# Side-chain swaps in a nanobody against a DUF1330 protein

The helical site on this DUF1330 domain-containing protein from Bacteroidota posed a mixed chemical problem. Glutamates and lysines, which are costly to strip of water, lay beside aliphatic and aromatic side chains, which favor burial. A binder had to accommodate both.

The target sequence was: MQLIQILLPLYNNQKEPFAQTVFNEIQQELTEKFGGITSFSRAPATGLWKENEEKTVKDEIIIYEVMAETLDRNWWQHYKAILEKTFRQEEILIRAWEIQVL

The starting nanobody, 125 residues long, was: DVQLVESGGGLVQPGGSLRLSCAASGFTSSLKDMGWFRQAPGKEREFIGAIYVGLGVPYYAISERGRFTISRDNSKNTLYLQMNSLRPEDTAVYYCAASRRILGDSDPRSSDVYWGQGTLVTVSS

A model of the two together, with the target as the first chain:
């Protein structure tokens, strides 16, 4: 069983929130594909990373989690590209690791 | 249950531009992805890019160099491929594809993909 975690920005580079319809579509797609989704939306995480030697970028993020029996790498490659275009990000962080569900 | 008809192919000189169209009909409301593939003589069918219908977002094969733009007219259920700065190596049959899943470039044999008949683009002096 694979646990897949998706880290998405809440705001664009102008500190404007992305439309709720964007998040609703993502939740719907993941629910249809995986049968369920966990969302960490009441207390959004803060991500920090260095863009270059002189600049650190700070984003507020929401985390979605899904579970799947297998990791379909082709599907995730294309879905990651869709998310990167949607949020105008060069990289959307998607992490996966093996779990046991009791 | 979904029919795709391409048009707009033809002969064009190197450096020219061409716009392909793909009209979709049938049970199109459940489609998640619509996209373009091409097949040059003697080569395997190659993914160009697609639009994810739910967000209206185009995405492209990693090898795509930005000369091609995919768009969709929701009111006419029509997908477009704008091709600019065409080169002789772009000569191929161009296929419209649609799926109730996100399109992959790795398995053209999948029964989940609807295909058009193709339209020929020839880039030659």
């Amino acid at each position: 069983m694979q646990l897949i975690q998706i880290l998405l920005p809440l705001y664009n580079n102008q500190k404007e929130p992305f439309a709720q319809t964007v998040f609703n579509e993502i939740q719907q797609e993941l629910t249809e594909k995986f049968g369920g989704i966990t969302s960490f939306s009441r207390a959004p995480a803060t991500g920090l990373w260095k863009e270059n030697e002189e600049k650190t970028v700070k984003d507020e993020i929401i985390i979605y989690e899904v579970m799947a029996e297998t990791l379909d790498r082709n599907w995730w490659q294309h879905y990651k590209a869709i998310l990167e275009k949607t949020f105008r990000q060069e990289e959307i962080l998607i992490r996966a690791w093996e779990i046991q569900v009791l | 249950d979904v029919q795709l008809v391409e048009s707009g192919g033809g002969l064009v000189q190197p450096g020219g531009s061409l716009r392909l169209s793909c009209a979709a009909s049938g049970f199109t409301s459940s489609l998640k992805d619509m996209g373009w593939f091409r097949q040059a003589p003697g080569k395997e069918r190659e993914f160009i890019g697609a639009i994810y219908v739910g967000l209206g977002v185009p995405y492209y094969a990693i090898s795509e160099r930005g000369r091609f733009t995919i768009s969709r007219d929701n009111s006419k259920n029509t997908l477009y491929l704008q091709m600019n700065s065409l080169r002789p190596e772009d000569t191929a049959v161009y296929y419209c594809a649609a799926s109730r899943r996100i399109l992959g470039d790795s398995d053209p044999r999948s029964s989940d993909v609807y295909w058009g008949q193709g339209t020929l683009v020839t880039v030659s002096s």

All structures and binding effects here were computed, not measured, and may be mistaken. Numbering runs sequentially along each chain, without an antibody scheme.

The nanobody met the site through its three binding loops, CDR1, CDR2 and CDR3. Each candidate was compared with its parent, the best design so far, and its swaps were carried forward only if it ranked higher.

## Pro58 to Glu

Pro58, in the binder's CDR2, only grazed target Lys85. After the swap to Glu, predicted binding improved, and this candidate became the parent. Glu58 formed a salt bridge with that lysine, so the gain probably came from giving a nearby positive charge a partner.

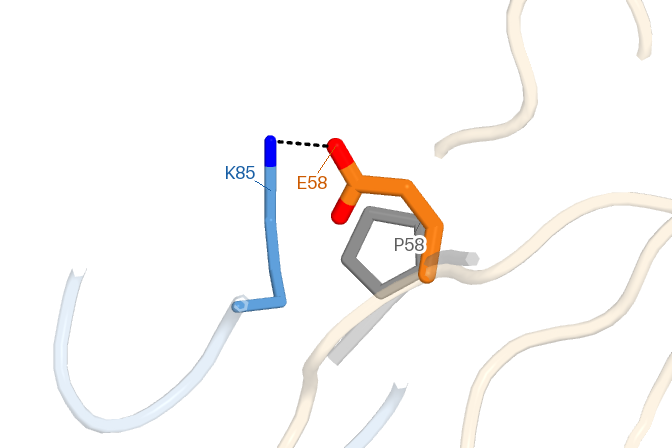
Pro58 to Glu beside target Lys85, with the old side chain gray, the new one orange and target residues blue. In every panel, a dashed line is a polar contact in that particular model; the discussion ignores those that don't recur across predictions.

## Lys32 to Asn and Gly104 to Ser

Binder Lys32, in CDR1, formed salt bridges with target Glu29 and Glu32, while the backbone of Gly104, in CDR3, hydrogen-bonded to target His78. With Asn and Ser in their places, modelled binding seemed weaker than the parent's. Asn32 merely brushed target Glu29, as Ser104 did target His78. Losing the charge pairing was a plausible cause, though the swaps were not separated.

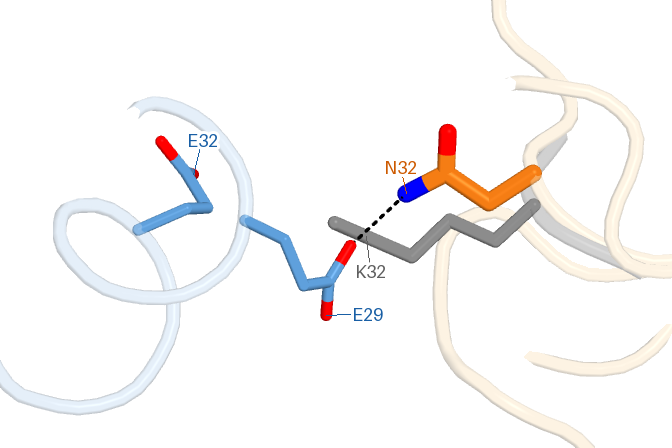
Lys32 to Asn, with target Glu29 and Glu32.

## Leu55 to Ile

Leu55, in CDR2, rested against target Val22, Glu25 and Thr86. Introducing Ile was predicted to weaken binding greatly. The new residue kept the Glu25 and Thr86 contacts but lost Val22. Isoleucine branches closer to the backbone than leucine, which suggested that shape mattered here as well as hydrophobicity.

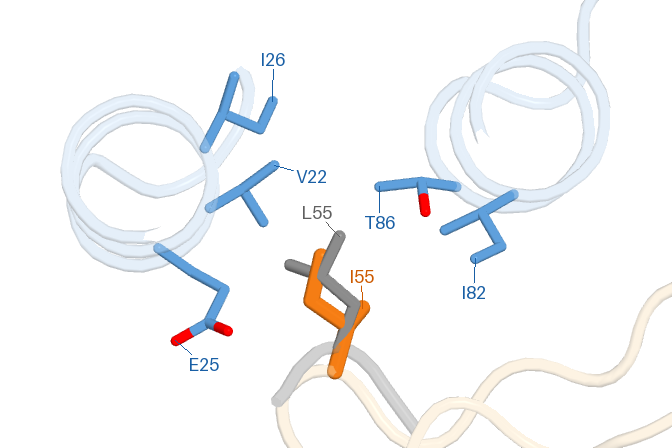
Leu55 to Ile among target Val22, Glu25, Ile26, Ile82 and Thr86.

## Glu58 to Asp and Asp105 to His

Binder Glu58 paired with target Lys85, and Asp105, in CDR3, lightly touched target Asn74 and His78. Computed binding deteriorated after the swaps to Asp and His. Asp58 kept the salt bridge, while His105 hydrogen-bonded to target Asp72 and leaned on Trp75. These contacts did not explain the decline, and either swap could have caused it.

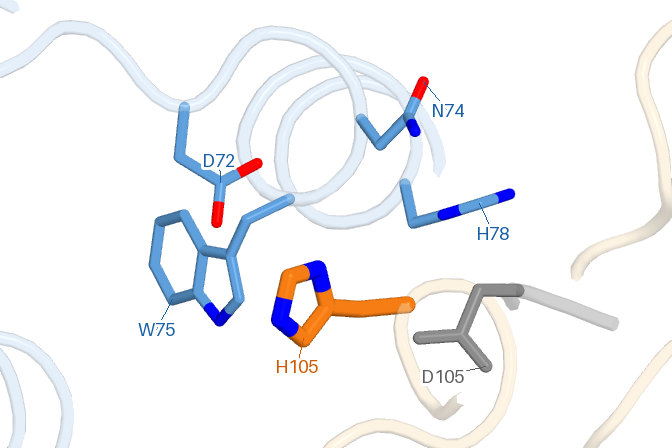
Asp105 to His near target Asp72, Asn74, Trp75 and His78, with the parent laid onto the new pose.

## Lys32 to Tyr

This candidate put Tyr in place of binder Lys32, the partner of target Glu29 and Glu32. Its predicted affinity was far below the parent's. The variant could not be placed reliably, leaving its contacts unknown. Both Tyr and the earlier Asn removed a positive charge, consistent with this acidic patch preferring a cation.

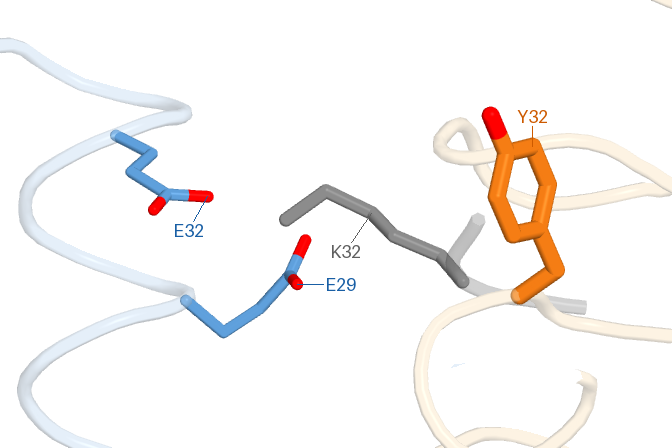
Lys32 to Tyr near target Glu29 and Glu32, with the variant laid onto the parent's pose.

## Leu55 to Arg

Binder Leu55 offered a nonpolar surface to target Val22, Glu25 and Thr86. With Arg introduced, binding was expected to weaken sharply. Arg55 formed salt bridges with target Glu25 and Glu29 and a hydrogen bond to Thr86. However, binder Lys32 lost its bridge to target Glu32, and binder Tyr52 its hydrogen bond to target Glu25. The arginine probably competed for an acidic patch that already had partners.

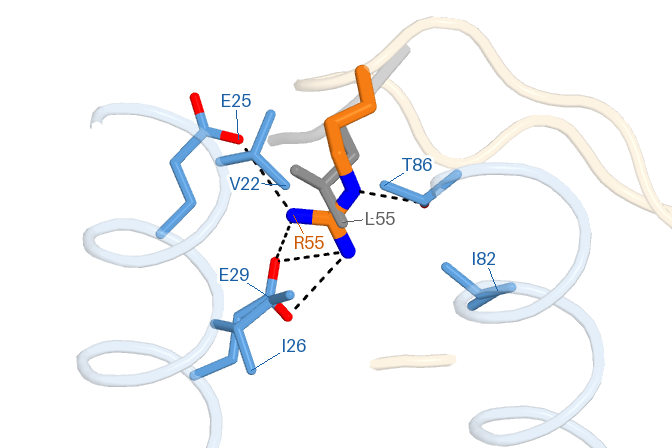
Leu55 to Arg, with target Val22, Glu25, Glu29 and Thr86.

## Tyr52 to Ile

Tyr52, in CDR2, hydrogen-bonded to target Glu25 and Glu29 and lay against both, as well as Ile82. Predicted binding deteriorated severely after the swap to Ile. No dependable pose emerged, but isoleucine has neither a flat ring nor a hydroxyl, so it presumably could not serve both kinds of surface.

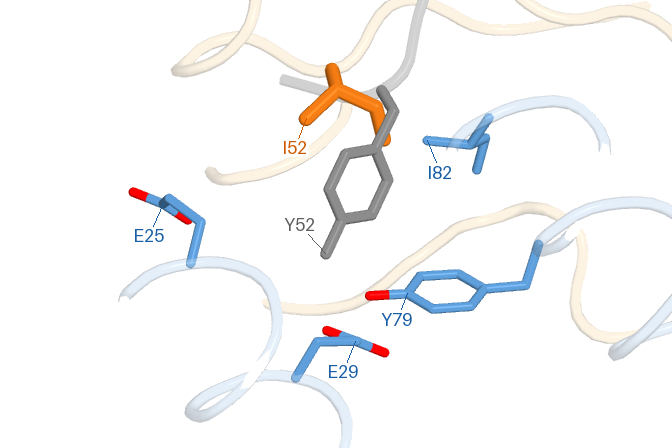
Tyr52 to Ile, with target Glu25, Glu29, Tyr79 and Ile82.

## Val57 to Trp

Val57, in CDR2, nestled against target Ile82 and Lys85. Modelled binding for the Trp variant seemed much weaker than the parent's. Trp57 touched target Lys85 and Thr86 but not Ile82. Neighboring contacts rearranged, with binder Lys32 gaining a bridge to target Glu25 while losing its close fit against Glu29. The indole may have been too bulky for this position.

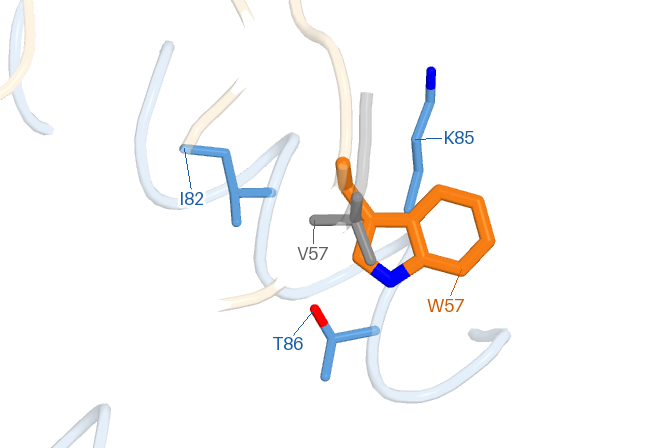
Val57 to Trp beside target Ile82, Lys85 and Thr86.

## Ile102 to Pro

Ile102, in CDR3, covered a hydrophobic patch formed by target Trp75, Tyr79 and Ile82. Introducing Pro was predicted to weaken binding greatly. Pro102 reached only target Trp75 and His78, and binder Tyr52 lost its hydrogen bond to target Glu25. Proline's short, constrained ring probably left the patch poorly filled.

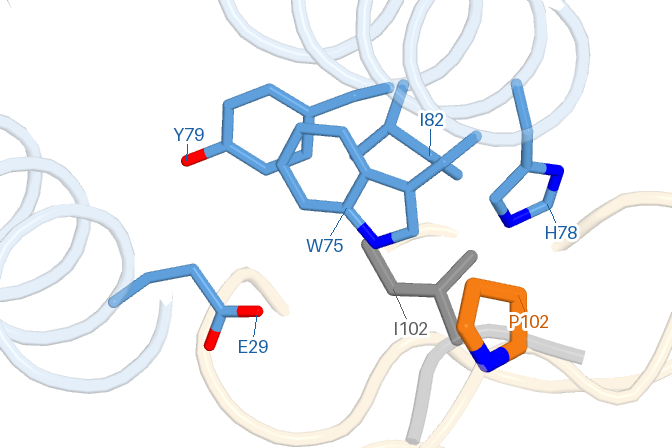
Ile102 to Pro, with target Trp75, His78, Tyr79 and Ile82.

## Tyr59 to Ser and Ile102 to Lys

Tyr59, in CDR2, lay against target His78 and Ile82, next to the patch under binder Ile102. Computed binding fell steeply after the swaps to Ser and Lys. The nanobody shifted, leaving Ser59 skimming target Lys85 and Lys102 against target His78. Reduced nonpolar coverage was a likely cause, though each swap's share was unknown.

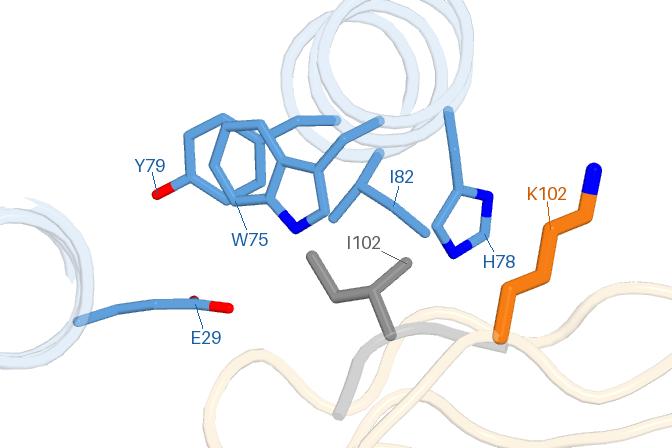
Ile102 to Lys, with target Trp75, His78, Tyr79 and Ile82.

## Asp105 to Tyr

Binder Asp105 made only glancing contact with target Asn74 and His78. Predicted affinity for the Tyr variant was far lower than for the parent. Tyr105 hydrogen-bonded to target Asp72 and rested on Trp75, so its contacts offered no explanation. Like the earlier His, it traded a small acid for a ring, and either size or charge may have mattered.

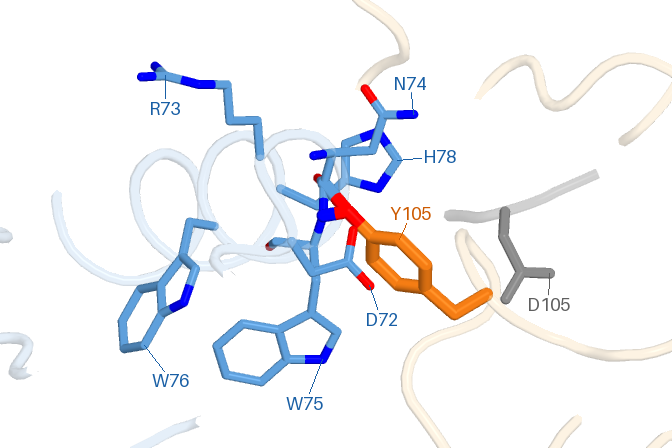
Asp105 to Tyr near target Asp72, Asn74, Trp75 and His78, with the parent laid onto the new pose.

## Tyr52 to Phe

Binder Tyr52 hydrogen-bonded to target Glu25 and Glu29, and a swap to Phe removed only its hydroxyl. With that change, binding was expected to weaken markedly. Phe52 still contacted target Glu29 and Ile82, but the hydrogen bonds were gone. Together with the Ile result, this pointed to the hydroxyl, which probably compensated the carboxylates for displaced water.

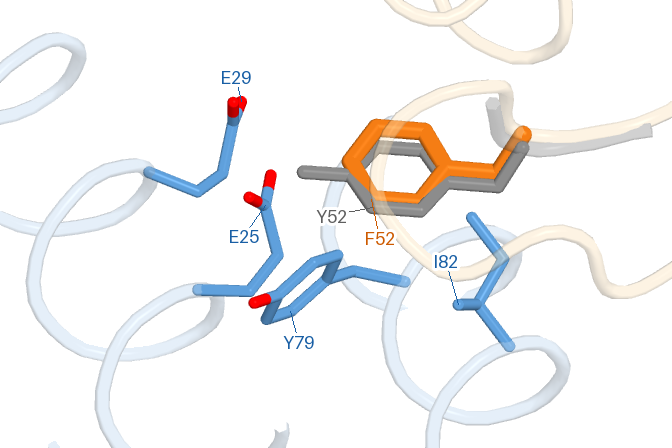
Tyr52 to Phe, with target Glu25, Glu29, Tyr79 and Ile82.

## Val57 to Leu and Ile102 to Phe

Binder Val57 touched target Ile82 and Lys85, while binder Ile102 met target Trp75, Tyr79 and Ile82. Predicted binding deteriorated greatly after their enlargement to Leu and Phe. The model gave no trustworthy arrangement of the complex. Crowding around target Ile82 was conceivable, but neither swap could be singled out.

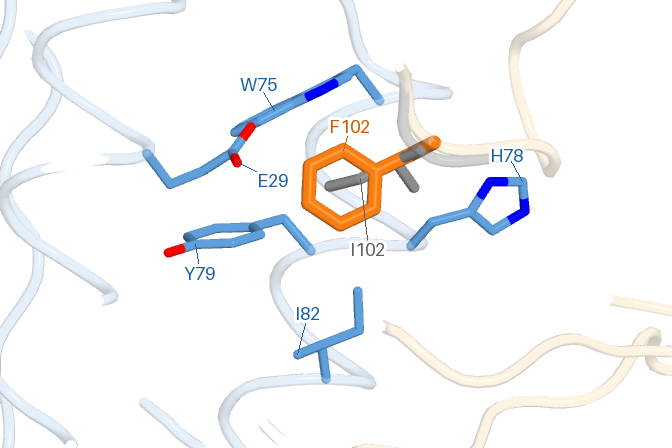
Ile102 to Phe near target Trp75, Tyr79 and Ile82, with the variant laid onto the parent's pose.

## Gly104 to Tyr

Binder Gly104 used its backbone to hydrogen-bond with target His78. Modelled binding for the Tyr variant seemed far weaker than the parent's. Tyr104 lay against target Asn74 and His78 without that bond. Glycine permits close approaches and unusual backbone angles, which this loop may have needed.

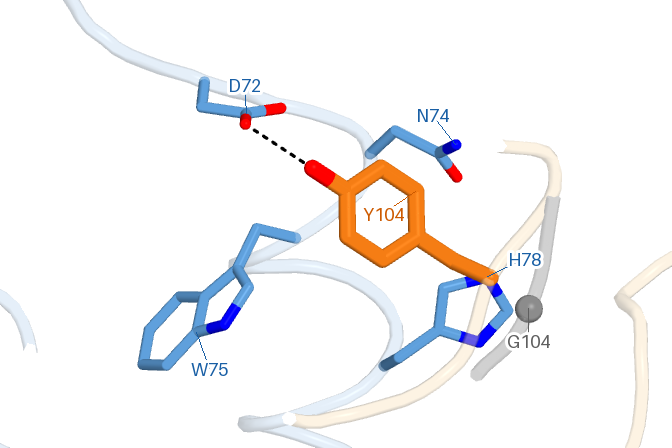
Gly104 to Tyr, with target Asp72, Asn74, Trp75 and His78.

## Val113 to Asp

Val113, in CDR3, had no lasting contact with the target. Introducing Asp was predicted to improve binding, and this candidate became the parent, retaining Glu58. Asp113 made no steady contact either. Elsewhere, binder Tyr59 gained a hydrogen bond to target His78 and binder Ile102 reached target Glu29 and His78, while binder Val57 left target Ile82. An indirect effect on loop shape was possible, but the mechanism was unclear.

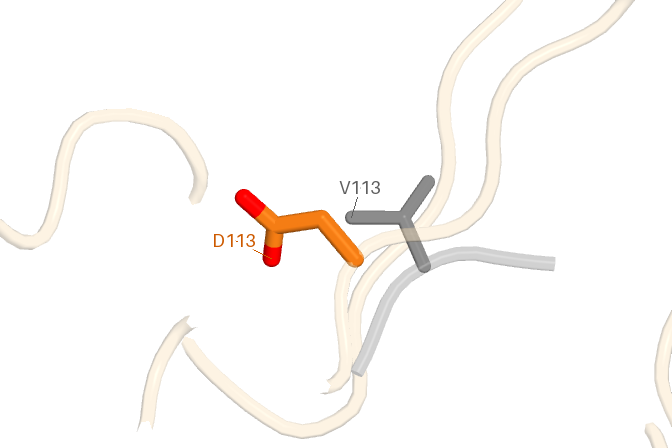
Val113 to Asp, with no target residue close enough to be drawn.

## Tyr52 to Arg and Ile102 to Asn

Binder Tyr52 still hydrogen-bonded to target Glu25 and Glu29, and binder Ile102 covered the patch around target Tyr79. Computed binding deteriorated sharply after the swaps to Arg and Asn. Both new residues engaged target Glu29, Arg52 by a salt bridge and Asn102 by a hydrogen bond. These links apparently could not replace the tyrosine's bonds and the isoleucine's nonpolar fit together.

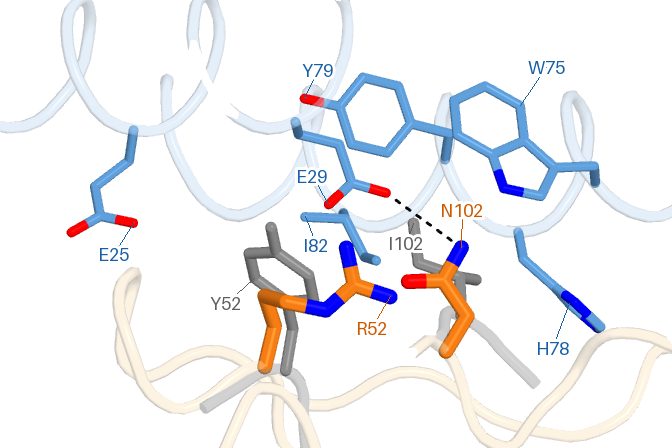
Tyr52 to Arg and Ile102 to Asn, with target Glu25, Glu29, Trp75, Tyr79 and Ile82.

## Val53 to Leu and Leu103 to Phe

Val53, in CDR2, had no persistent target contact, and Leu103, in CDR3, made a backbone hydrogen bond to target His78. With Leu and Phe in their places, predicted affinity exceeded the parent's, and both swaps were carried forward. Phe103 kept the backbone bond and Leu53 stayed out of contact, while some links disappeared, including binder Tyr59's hydrogen bond to target His78. The contacts did not account for the gain, which could only be credited to the pair.

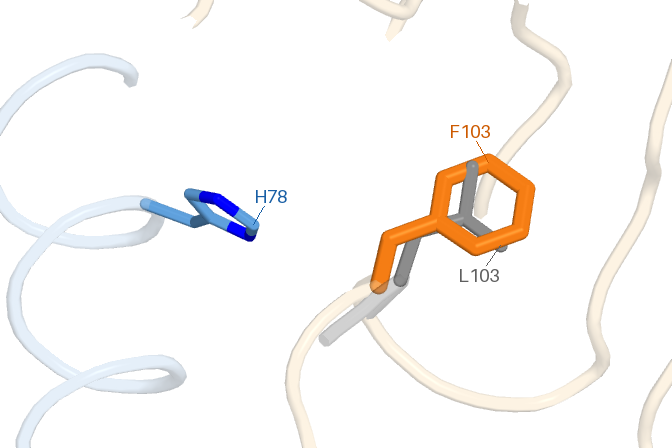
Leu103 to Phe beside target His78.

## Leu55 to Tyr and Phe103 to Met

Binder Leu55 sat against target Val22, Glu25 and Thr86, and binder Phe103 held the backbone bond to target His78. Introducing Tyr and Met was expected to weaken binding greatly. The pose moved, taking Tyr55 to target Ile82, Lys85 and Thr86 and leaving Met103 only faint contacts. Binder Lys32 also lost its bridge to target Glu32. A poor fit at position 55 would agree with the earlier swaps there, although Met103 may have contributed.

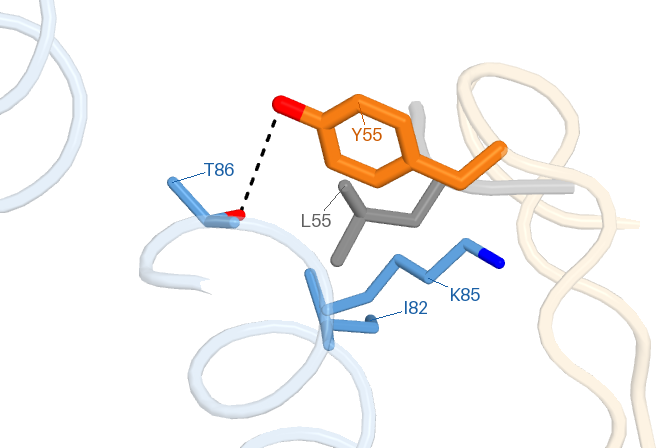
Leu55 to Tyr near target Ile82, Lys85 and Thr86, with the parent laid onto the new pose.

## Gly104 to Phe and Ser111 to Asp

In this parent, Gly104 skimmed target Asp72, Asn74, Trp75 and His78, while Ser111, also in CDR3, had no stable target contact. Predicted binding deteriorated after the swaps to Phe and Asp. Phe104 pressed against target Asn74 and His78, Asp111 found no target partner, and binder Phe103 lost its backbone bond. As with Tyr, a ring at position 104 may have displaced the loop, though its effect was not isolated here.

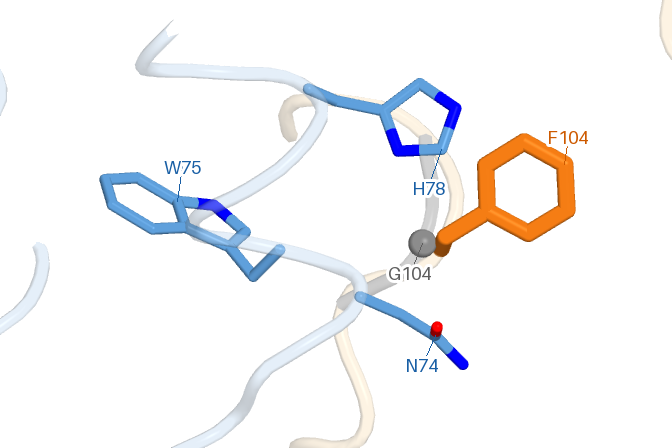
Gly104 to Phe, with target Asn74, Trp75 and His78.

## The resulting design

The best design overall combined Pro58 to Glu, Val113 to Asp, Val53 to Leu and Leu103 to Phe, and its predicted binding was far better than that of the start.

Its sequence was: DVQLVESGGGLVQPGGSLRLSCAASGFTSSLKDMGWFRQAPGKEREFIGAIYLGLGVEYYAISERGRFTISRDNSKNTLYLQMNSLRPEDTAVYYCAASRRIFGDSDPRSSDDYWGQGTLVTVSS

Its confidently modelled interface included framework residues, with binder Phe47 against target His78 and binder Ile62 against target Gln77. In CDR3, Asp105 formed a salt bridge with target Lys33, despite lying near the like charge of target Asp72, to which binder Ser106 hydrogen-bonded.

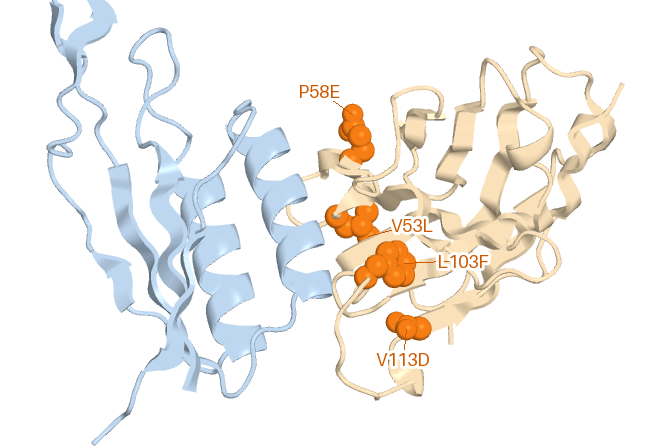
The whole final complex, with the target pale blue, the binder pale orange and side chains that differ from the start as orange spheres.

## What this target wants from a binder

Against the target's acidic Glu25, Glu29 and Glu32, the predictions favored a cation at binder position 32 and a hydroxyl-bearing ring at 52, supplied by Lys and Tyr. Opposite target Lys85, they favored Glu at binder position 58. The nonpolar surface, from target Val22 across Ile82 to Trp75, was best served by binder Leu55, Val57 and Ile102, with Tyr59 alongside. In CDR3, the predictions favored keeping a compact Gly104, a small acidic Asp105 and a backbone able to bond with target His78. They also favored binder Asp113 and the Leu53 and Phe103 pair, for reasons the contacts left open.

The predictions argued against enlarging or reshaping the fitted aliphatic residues, replacing them with polar ones, and putting rings at binder positions 104 or 105. New salt bridges and hydrogen bonds were no guarantee of better predicted binding, particularly when they came at the expense of contacts already in place.